The target is a type II toxin-antitoxin system RelE family toxin from Deinococcus: MTGPQATGPYQVNLTPKAVEMLEAVTDRREREALLERIEALAADPELQGKALLGELRGHRSVRAVGQRYRIVYRVIRDEVVVLVIGVGRRREGNRRDVYAQIERLDADEREK

The starting antibody Fv, numbered sequentially along each chain (H: heavy, L: light, target residues unprefixed), was: VH: EVQLLESGGGLVQPGGSLRLSCAASGFTLGTYTMNWVRQAPGKGLEWVSSIIIIKGKIYYADSVKGRFTISRDNSKNTLYLQMNSLRAEDTAVYYCAGGNLQGNLIVWGQGTTVTVSS VL: DIQMTQSPSSLSASVGDRVTITCRSSQRIGDRLNWYQQKPGKAPKLLIFVASRLQSGVPSRFRGSGSETDFTLTISGLQPEDSATYYCQQAYSSPLTFGGGTKVEIK

In silico complex, binder last:
Amino acid sequence: MTGPQATGPYQVNLTPKAVEMLEAVTDRREREALLERIEALAADPELQGKALLGELRGHRSVRAVGQRYRIVYRVIRDEVVVLVIGVGRRREGNRRDVYAQIERLDADEREK
Amino acid sequence: EVQLLESGGGLVQPGGSLRLSCAASGFTLGTYTMNWVRQAPGKGLEWVSSIIIIKGKIYYADSVKGRFTISRDNSKNTLYLQMNSLRAEDTAVYYCAGGNLQGNLIVWGQGTTVTVSS
Amino acid sequence: DIQMTQSPSSLSASVGDRVTITCRSSQRIGDRLNWYQQKPGKAPKLLIFVASRLQSGVPSRFRGSGSETDFTLTISGLQPEDSATYYCQQAYSSPLTFGGGTKVEIK
């Protein structure tokens, strides 16, 4: 798309599951803020957020919407692509936690 | 086998209306920012409208605002362009194109021709 | 609106030649420039994004370079199938705008 805030070399894509998770956010303002944060990953995505460990090794996450949300993504450097694989609230210890939800995805759901 | 296929073009009188469709196959249309881009006979490419991945984020070129409405139906994996109050200068081949958030237009349909003439 | 000026508007070259097409933007756009190839009667096809990255499946004879306001598409070793019109497009801000096109013909 055409917003001036997404200036950087990386193409930013979402998996179908990530789109579902984003659309499950019922507050319109929060959804729009999440999209803006996702667009910002185009610039230096490996310098943002934190690298994840364990089951999600190879992925990174950034905080969004007052630190209530996480956007989980992977940087595909040789393609100059950021692939967002999940979006959701951080709820440590809860099965609805964004990381727990992403860990339950299979390989196909984490791609394209 | 990723494809976009436009339909609904035709001949219409000035002031008339037409609805274009763009059916997606081999991918989920909702993961792309979807665009309409047109090309008048013998002319270059002109962006017309975009609908972003999430609902409600829609953009139009000034030349079509108030007359054209972009929409999509994810259950049918189909993008639409409702064109009202058509003018001669709207005559063009209309392409549907899927892009990323940065405006890179990665997947294109074959185009459908709209002719606005008395 | 960001104006994109391409030159030349057309050119004629032989198989094997090196062909250079330029694109200039009316303001600084970083590396937010794409190149498309359009063959007669066909839809455009993305060749290059972020000024210099080849889209998957694009032959390595295509090369993009430049930044900010001045960009170049180079075809090294022109082939008959490269006969087409080439467009640049800025992806920096809305509205998206295209250059006027460069028609490349084979002698």

All structures and effects on binding here are computed predictions, not measurements.

The first design, H:Thr31 to Ile, H:Tyr59 to Phe and L:Ser94 to Thr, ranked worse than the starting parent. H:Thr31 in CDR-H1 had rested against Pro16 and Val19, while H:Tyr59 and L:Ser94 met the target's N-terminal Met1 and Thr2. The mutations removed two hydroxyls and added some bulk, but with no reliable pose for the variant, the cause stayed unclear.

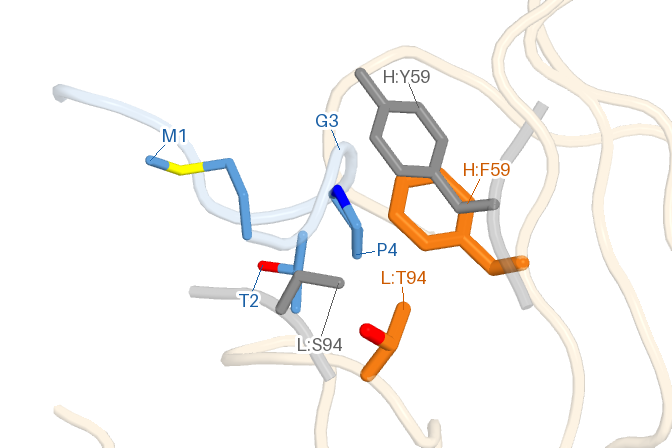
L:Ser94 to Thr and H:Tyr59 to Phe near Met1 and Thr2, with old side chains gray, new ones orange and target residues blue. The close-ups each come from a single predicted structure, whose polar contacts are dashed; the text counts only contacts that most of the models share.

Combining H:Ser50 to Gln, H:Leu101 to Glu and L:Phe49 to Ser gave a design that ranked far worse. It could not be placed with confidence. H:Leu101 in CDR-H3 had lain against Val12, Leu35 and Glu39, so glutamate plausibly put a charge on a greasy patch beside another acid. Serine also removed the framework ring that had covered Gln11.

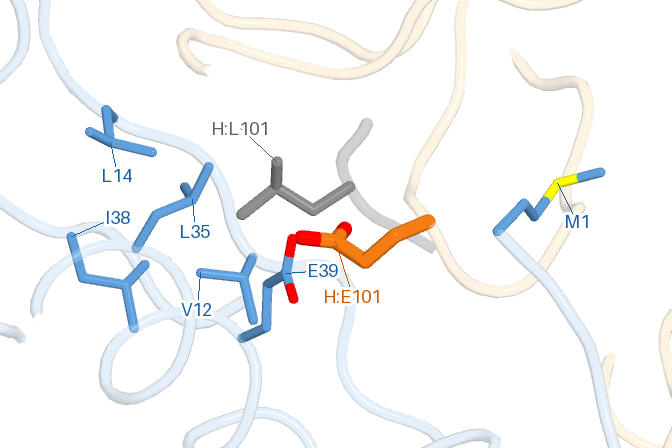
H:Leu101 to Glu among Val12, Leu14, Leu35, Ile38 and Glu39.

With H:Ile53 to Met, H:Ile106 to Gln and L:Val50 to Ile, the design ranked far better and became the parent. H:Ile106 in CDR-H3 had only grazed Gln11, whereas glutamine hydrogen-bonded to Gln11 and Asn13. An amide suits these polar strand residues, though its share of the gain was not isolated. L:Ile50 kept the contact with Pro9, and H:Met53 gave up packing against Leu14 for light contact with Val19 and Glu23. The pose shifted too: H:Ile54 traded Leu35 for Val19, H:Thr31 left Pro16 and Val19, and H:Lys55 came against the like-charged Arg31.

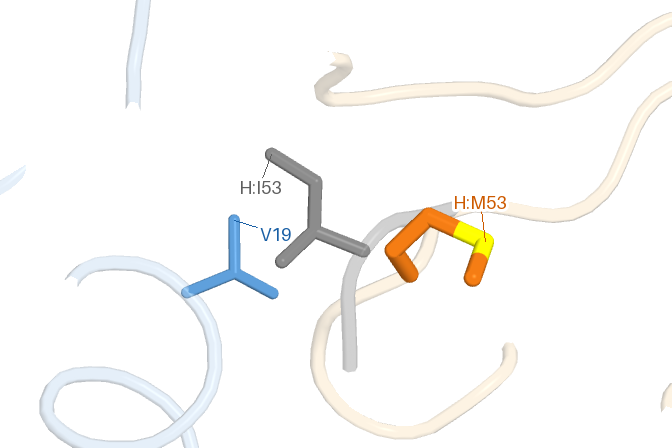
H:Ile53 to Met near Val19, with the old binder laid onto the new pose.

H:Asn104 to Gln plus L:Pro95 to Leu ranked better, and both were carried forward. The longer amide in CDR-H3 actually lost a hydrogen bond to Gln11, and position L:95 had no steady contact either way. Any benefit may have been indirect, since H:Gln102 now reached Glu39 and L:Phe49 extended over Tyr10 and Val80, although L:Tyr92 left Pro4.

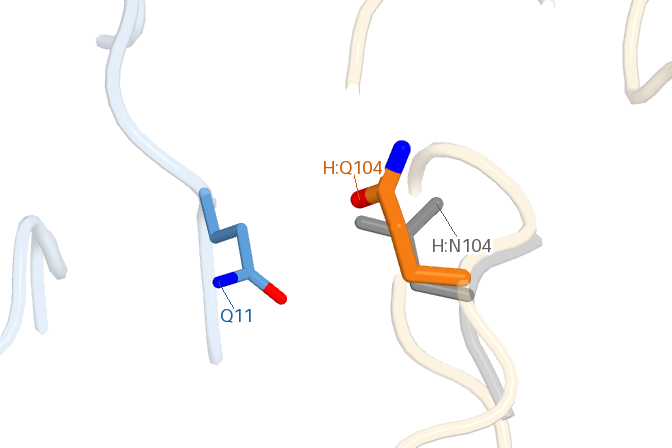
H:Asn104 to Gln beside Gln11.

The pair H:Gly99 to Ser and L:Asp31 to Asn ranked far worse. Neither site had been in steady contact, and the new asparagine merely brushed Ala6. The pose moved, however. H:Leu101 exchanged Ile38 for Leu14, H:Gln102 left Glu39, and H:Gln106 lost its hydrogen bond to Asn13. A regained bond from H:Gln104 to Gln11 apparently did not compensate.

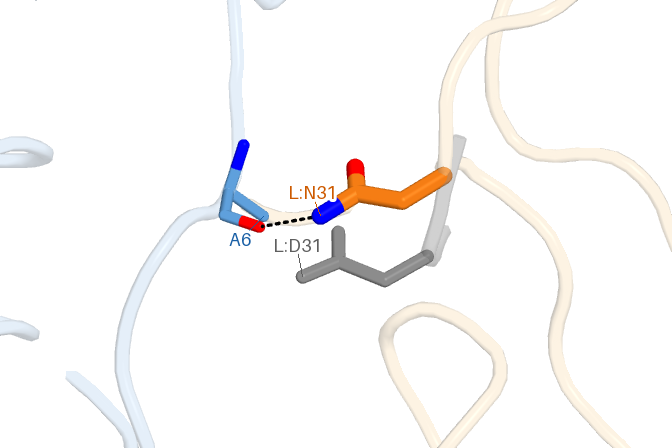
L:Asp31 to Asn near Ala6.

Next came L:Ile50 to Val and L:Gln55 to His, both in CDR-L2, and the design ranked far worse. Valine, the original residue, still met Pro9. Histidine failed to keep the hydrogen bond from L:Gln55 to Gln11, and H:Gln106 lost its own bond to that residue, though H:Gln104 gained one. Disturbing the amides around Gln11 seemed the likelier cause.

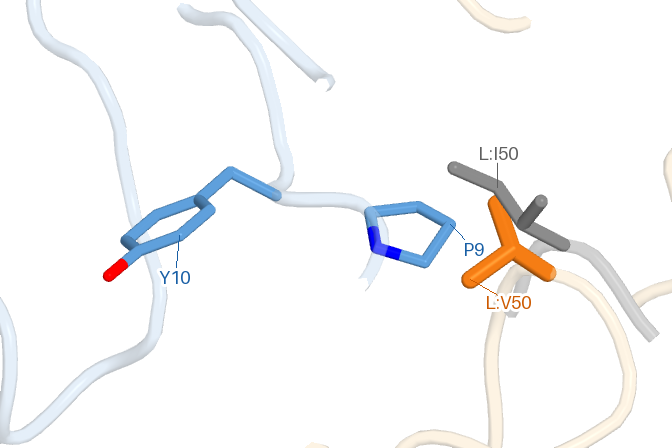
L:Ile50 to Val beside Pro9 and Tyr10.

A design carrying H:Ile52 to Ser, H:Gly99 to Ser and H:Gly103 to Lys ranked better and took over as parent. None of these residues steadily touched the target before or after, so they may have acted through the shapes of CDR-H2 and CDR-H3. H:Asn100 gained a hydrogen bond to the Val12 backbone, and H:Thr28 and H:Thr31 settled against Pro16, while H:Lys55 loosened from Glu23 and H:Gln102 left Glu39. H:Ser99, earlier part of a losing pair, was evidently acceptable in this company.

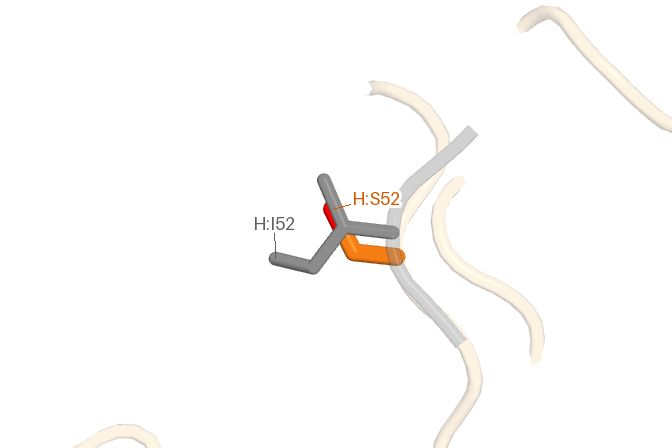
H:Ile52 to Ser, with no target residue close enough to be drawn.

H:Thr28 to Gly, L:Phe49 to Tyr and L:Ser56 to Thr together ranked far worse. Each site lost something. Glycine had no side chain to offer Pro16, and tyrosine kept Gln11 but let go of Tyr10 and Val80. Threonine lost the serine's hydrogen bond to the Asp78 backbone and only skimmed Glu79. An added hydroxyl or methyl may have been enough to unseat this part of the light chain.

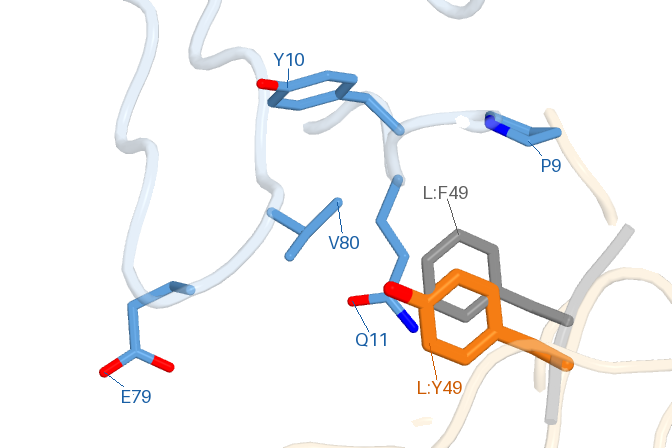
L:Phe49 to Tyr among Tyr10, Gln11 and Val80.

The design with H:Met53 to Arg, H:Lys55 to His and L:Phe49 to Trp ranked far worse than the parent. No dependable complex emerged. H:Lys55 had lain along Arg31 and bonded to Glu23 through backbone, and arginine at H:53 added positive charge to that neighborhood. Tryptophan may have been too large for the space by Tyr10, Gln11 and Val80.

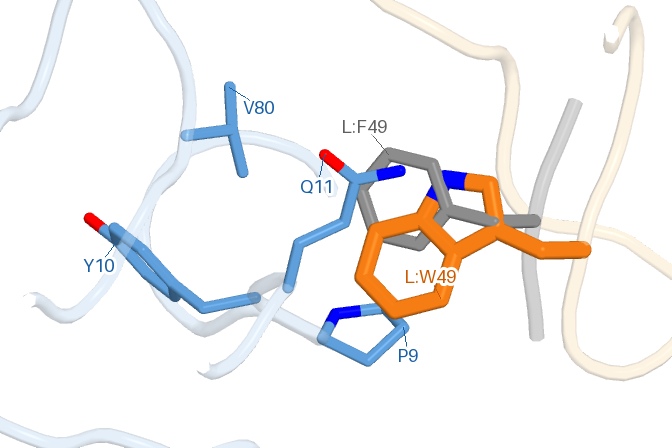
L:Phe49 to Trp beside Pro9, Tyr10, Gln11 and Val80.

H:Leu101 to Ile with L:Leu54 to Pro ranked about the same, so the parent was kept. Leucine had contacted Leu14, Leu35 and Glu39. Isoleucine kept Leu14 and Glu39 and replaced Leu35 with Val12 and Ile38, suggesting that this patch accepts either branching of a similarly sized hydrophobe. Position L:54 only grazed Val80 with either residue.

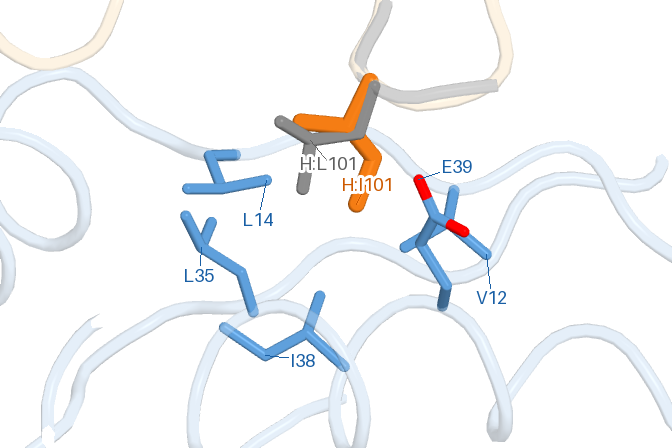
H:Leu101 to Ile against Val12, Leu14, Leu35, Ile38 and Glu39.

Mutating H:Ile54 to Val, H:Leu101 to Ala and L:Ser56 to Thr produced a design that ranked far worse. Its placement on the target was uncertain. H:Ile54 in CDR-H2 had sat against Val19 and Leu22, and shortening it along with H:Leu101 probably left both hydrophobic patches underfilled. The bond from L:Ser56 to Asp78 may have suffered as well.

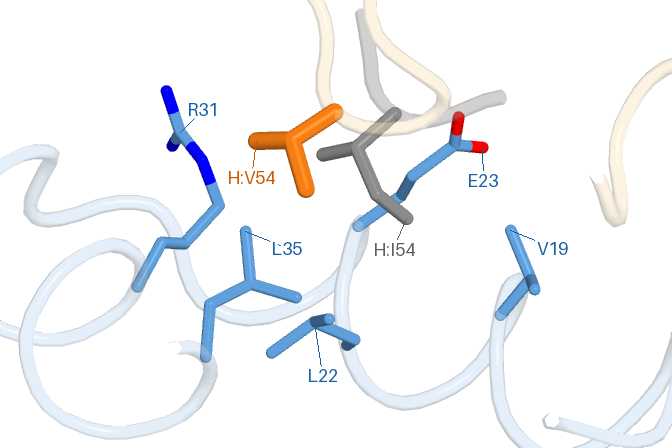
H:Ile54 to Val near Val19, Leu22, Glu23, Arg31 and Leu35.

H:Thr28 to Phe, H:Leu101 to Asn and L:Arg53 to Met also ranked far worse, without a trustworthy pose. Asparagine is near leucine in size but polar, a poor match for Leu14 and Leu35. Methionine could not reproduce the arginine side chain's hydrogen bonds to the backbone of Gly8 and Pro9, and phenylalanine brought much more bulk to Pro16. Any of these could have contributed.

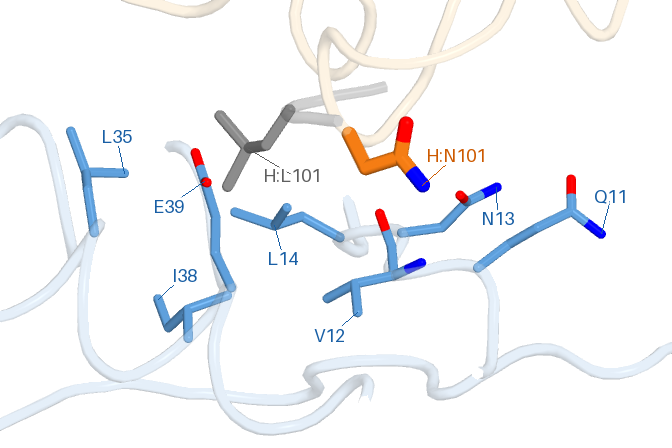
H:Leu101 to Asn near Val12, Leu14, Leu35 and Glu39, with the variant laid onto the parent's pose.

When H:Lys55 to Asp, H:Asn100 to Tyr and L:Phe49 to Tyr were combined, the design ranked far worse. Aspartate might have suited Arg31, but it also brought an acid toward Glu23, and the binding mode was too uncertain to judge. Tyrosine at H:100 replaced a compact amide bonded to Asn13 and the Val12 backbone. At L:49, it repeated a mutation that had earlier accompanied lost packing.

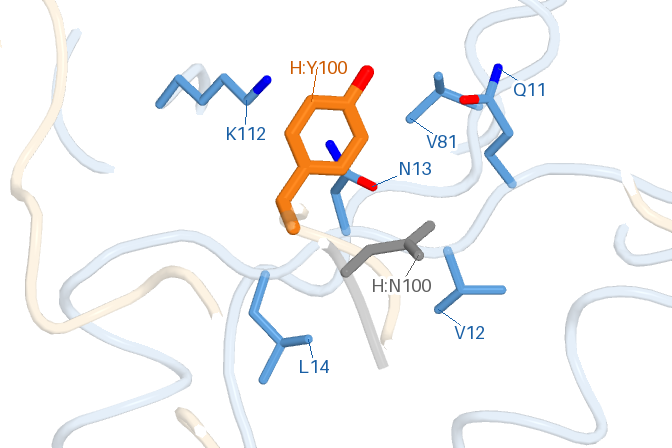
H:Asn100 to Tyr near Gln11, Val12, Asn13 and Leu14, with the variant laid onto the parent's pose.

The combination of H:Ile54 to Thr, H:Leu101 to Ser and H:Gln102 to Arg ranked far worse. The prediction did not settle on a pose. Two hydrophobic contacts had been handed to small hydroxyl residues. H:Gln102 had also hydrogen-bonded to the backbone of Tyr10 and Val12, and arginine, being longer and unable to accept hydrogen bonds through its side chain, was unlikely to mimic it.

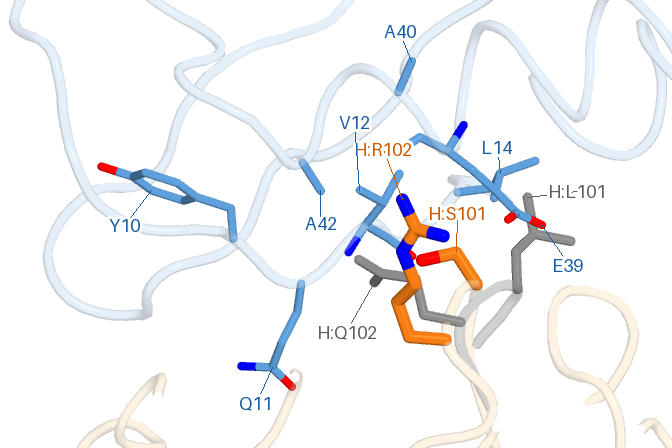
H:Gln102 to Arg and H:Leu101 to Ser near Tyr10, Val12, Leu14 and Glu39, with the variant laid onto the parent's pose.

With H:Thr28 to Ile, L:Arg53 to Leu and L:Leu54 to Ile, the design ranked far worse. H:Ile28 still met Pro16, so the visible damage lay around CDR-L2. L:Leu53 touched Pro9 but lost the arginine's backbone hydrogen bonds and its contact with Gly8 and Val80. L:Ile54 drew away from Val80, L:Phe49 left Tyr10, and L:Ser56 lost its bond to Asp78. The arginine may have helped hold this whole edge in place.

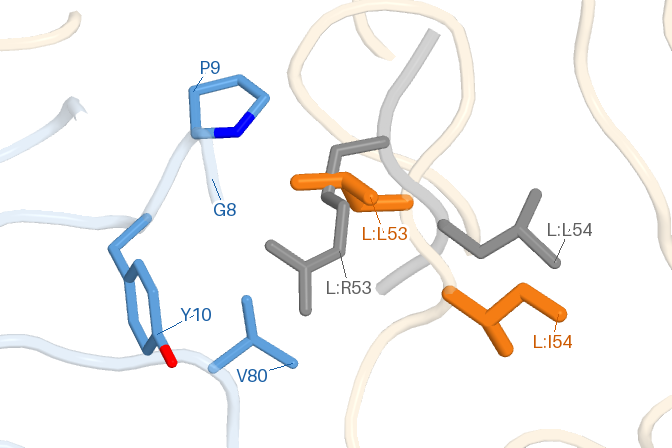
L:Arg53 to Leu and L:Leu54 to Ile near Gly8, Pro9, Tyr10 and Val80.

H:Tyr32 to Leu, H:Gln102 to Phe and L:Phe49 to Leu made a design that ranked far worse and could not be reliably positioned. H:Tyr32 had only brushed Asn13, so the other mutations were stronger suspects. Phenylalanine offered no hydrogen-bonding group to the backbone of Tyr10 and Val12, and leucine lacked the broad ring that had spanned Tyr10, Gln11 and Val80.

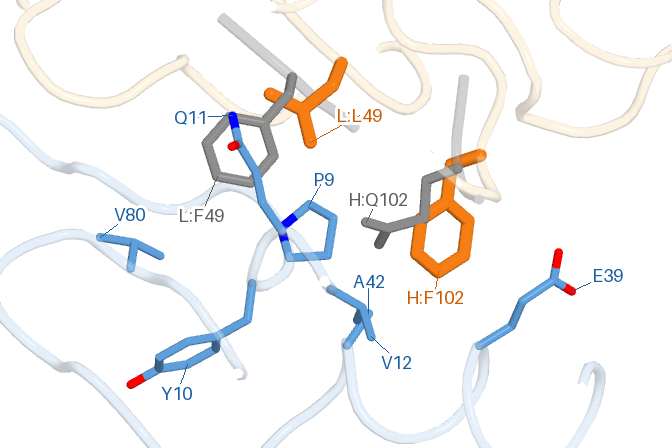
H:Gln102 to Phe and L:Phe49 to Leu around Tyr10, Gln11, Val12 and Val80.

H:Gly30 to Ser paired with H:Gln102 to Asn ranked far worse. Serine grazed Val19 just as glycine had. Asparagine, one methylene shorter than glutamine, kept the Val12 backbone bond but lost Tyr10 and Gln11. H:Asn100 also lost its bond to Val12, and L:Ser56 came off Asp78 and Glu79, despite new contacts from H:Ile54 to Leu35 and H:Lys55 to Glu23. Reach appeared to matter here as well as the amide.

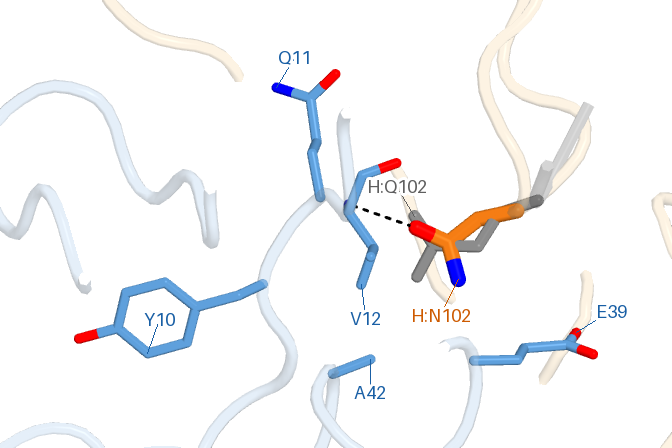
H:Gln102 to Asn beside Tyr10, Gln11 and Val12.

A design with H:Ile54 to Leu, H:Asn100 to Tyr and L:Phe49 to Ile ranked far worse, and its pose was unresolved. Leucine kept the hydrophobic character facing Val19 and Leu22 but changed the shape. Since H:100 lost its amide and L:49 its ring at the same time, this said little about leucine alone.

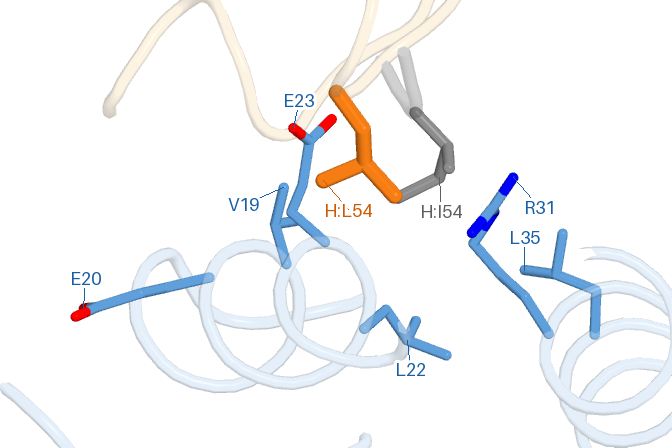
H:Ile54 to Leu near Val19, Leu22, Glu23 and Arg31, with the variant laid onto the parent's pose.

The best design overall carried H:Ile52 to Ser, H:Ile53 to Met, H:Gly99 to Ser, H:Gly103 to Lys, H:Asn104 to Gln, H:Ile106 to Gln, L:Val50 to Ile and L:Pro95 to Leu. It ranked far better than the start, with a confidently predicted interface.

Its sequence was: VH: EVQLLESGGGLVQPGGSLRLSCAASGFTLGTYTMNWVRQAPGKGLEWVSSISMIKGKIYYADSVKGRFTISRDNSKNTLYLQMNSLRAEDTAVYYCAGSNLQKQLQVWGQGTTVTVSS VL: DIQMTQSPSSLSASVGDRVTITCRSSQRIGDRLNWYQQKPGKAPKLLIFIASRLQSGVPSRFRGSGSETDFTLTISGLQPEDSATYYCQQAYSSLLTFGGGTKVEIK

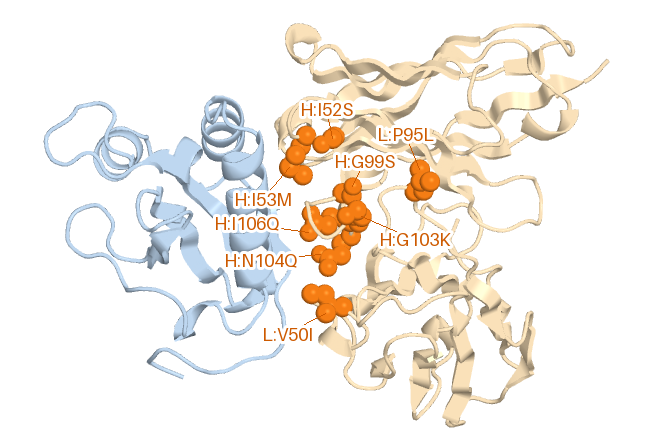
The whole final complex, with the target pale blue, the binder pale orange and side chains that differ from the start as orange spheres.

For this target, the predictions favor a binder that surrounds the stretch from Tyr10 to Asn13 with amides. H:Gln102 bonded to the backbone of Tyr10 and Val12, H:Asn100 to Val12 and Asn13, H:Gln106 to Gln11 and Asn13, and L:Gln55 to Gln11. Beside these, they favor leucine or isoleucine at H:101 for the patch around Leu14, and isoleucine at H:54 for Val19 and Leu22, with H:Thr28 and H:Thr31 against Pro16.

On the light chain, the favored set is phenylalanine at L:49 over Tyr10, Gln11 and Val80, isoleucine at L:50 against Pro9, arginine at L:53 for the Gly8 and Pro9 backbone, and serine at L:56 for Asp78. Because mutations always came in groups, each preference is an inference. The predictions argue against small, polar or charged residues at H:101, shrinking H:54, changing the size or chemistry of the amides at H:100, H:102 and L:55, and replacing L:Phe49 or L:Arg53, even with a close relative in the case of L:Phe49.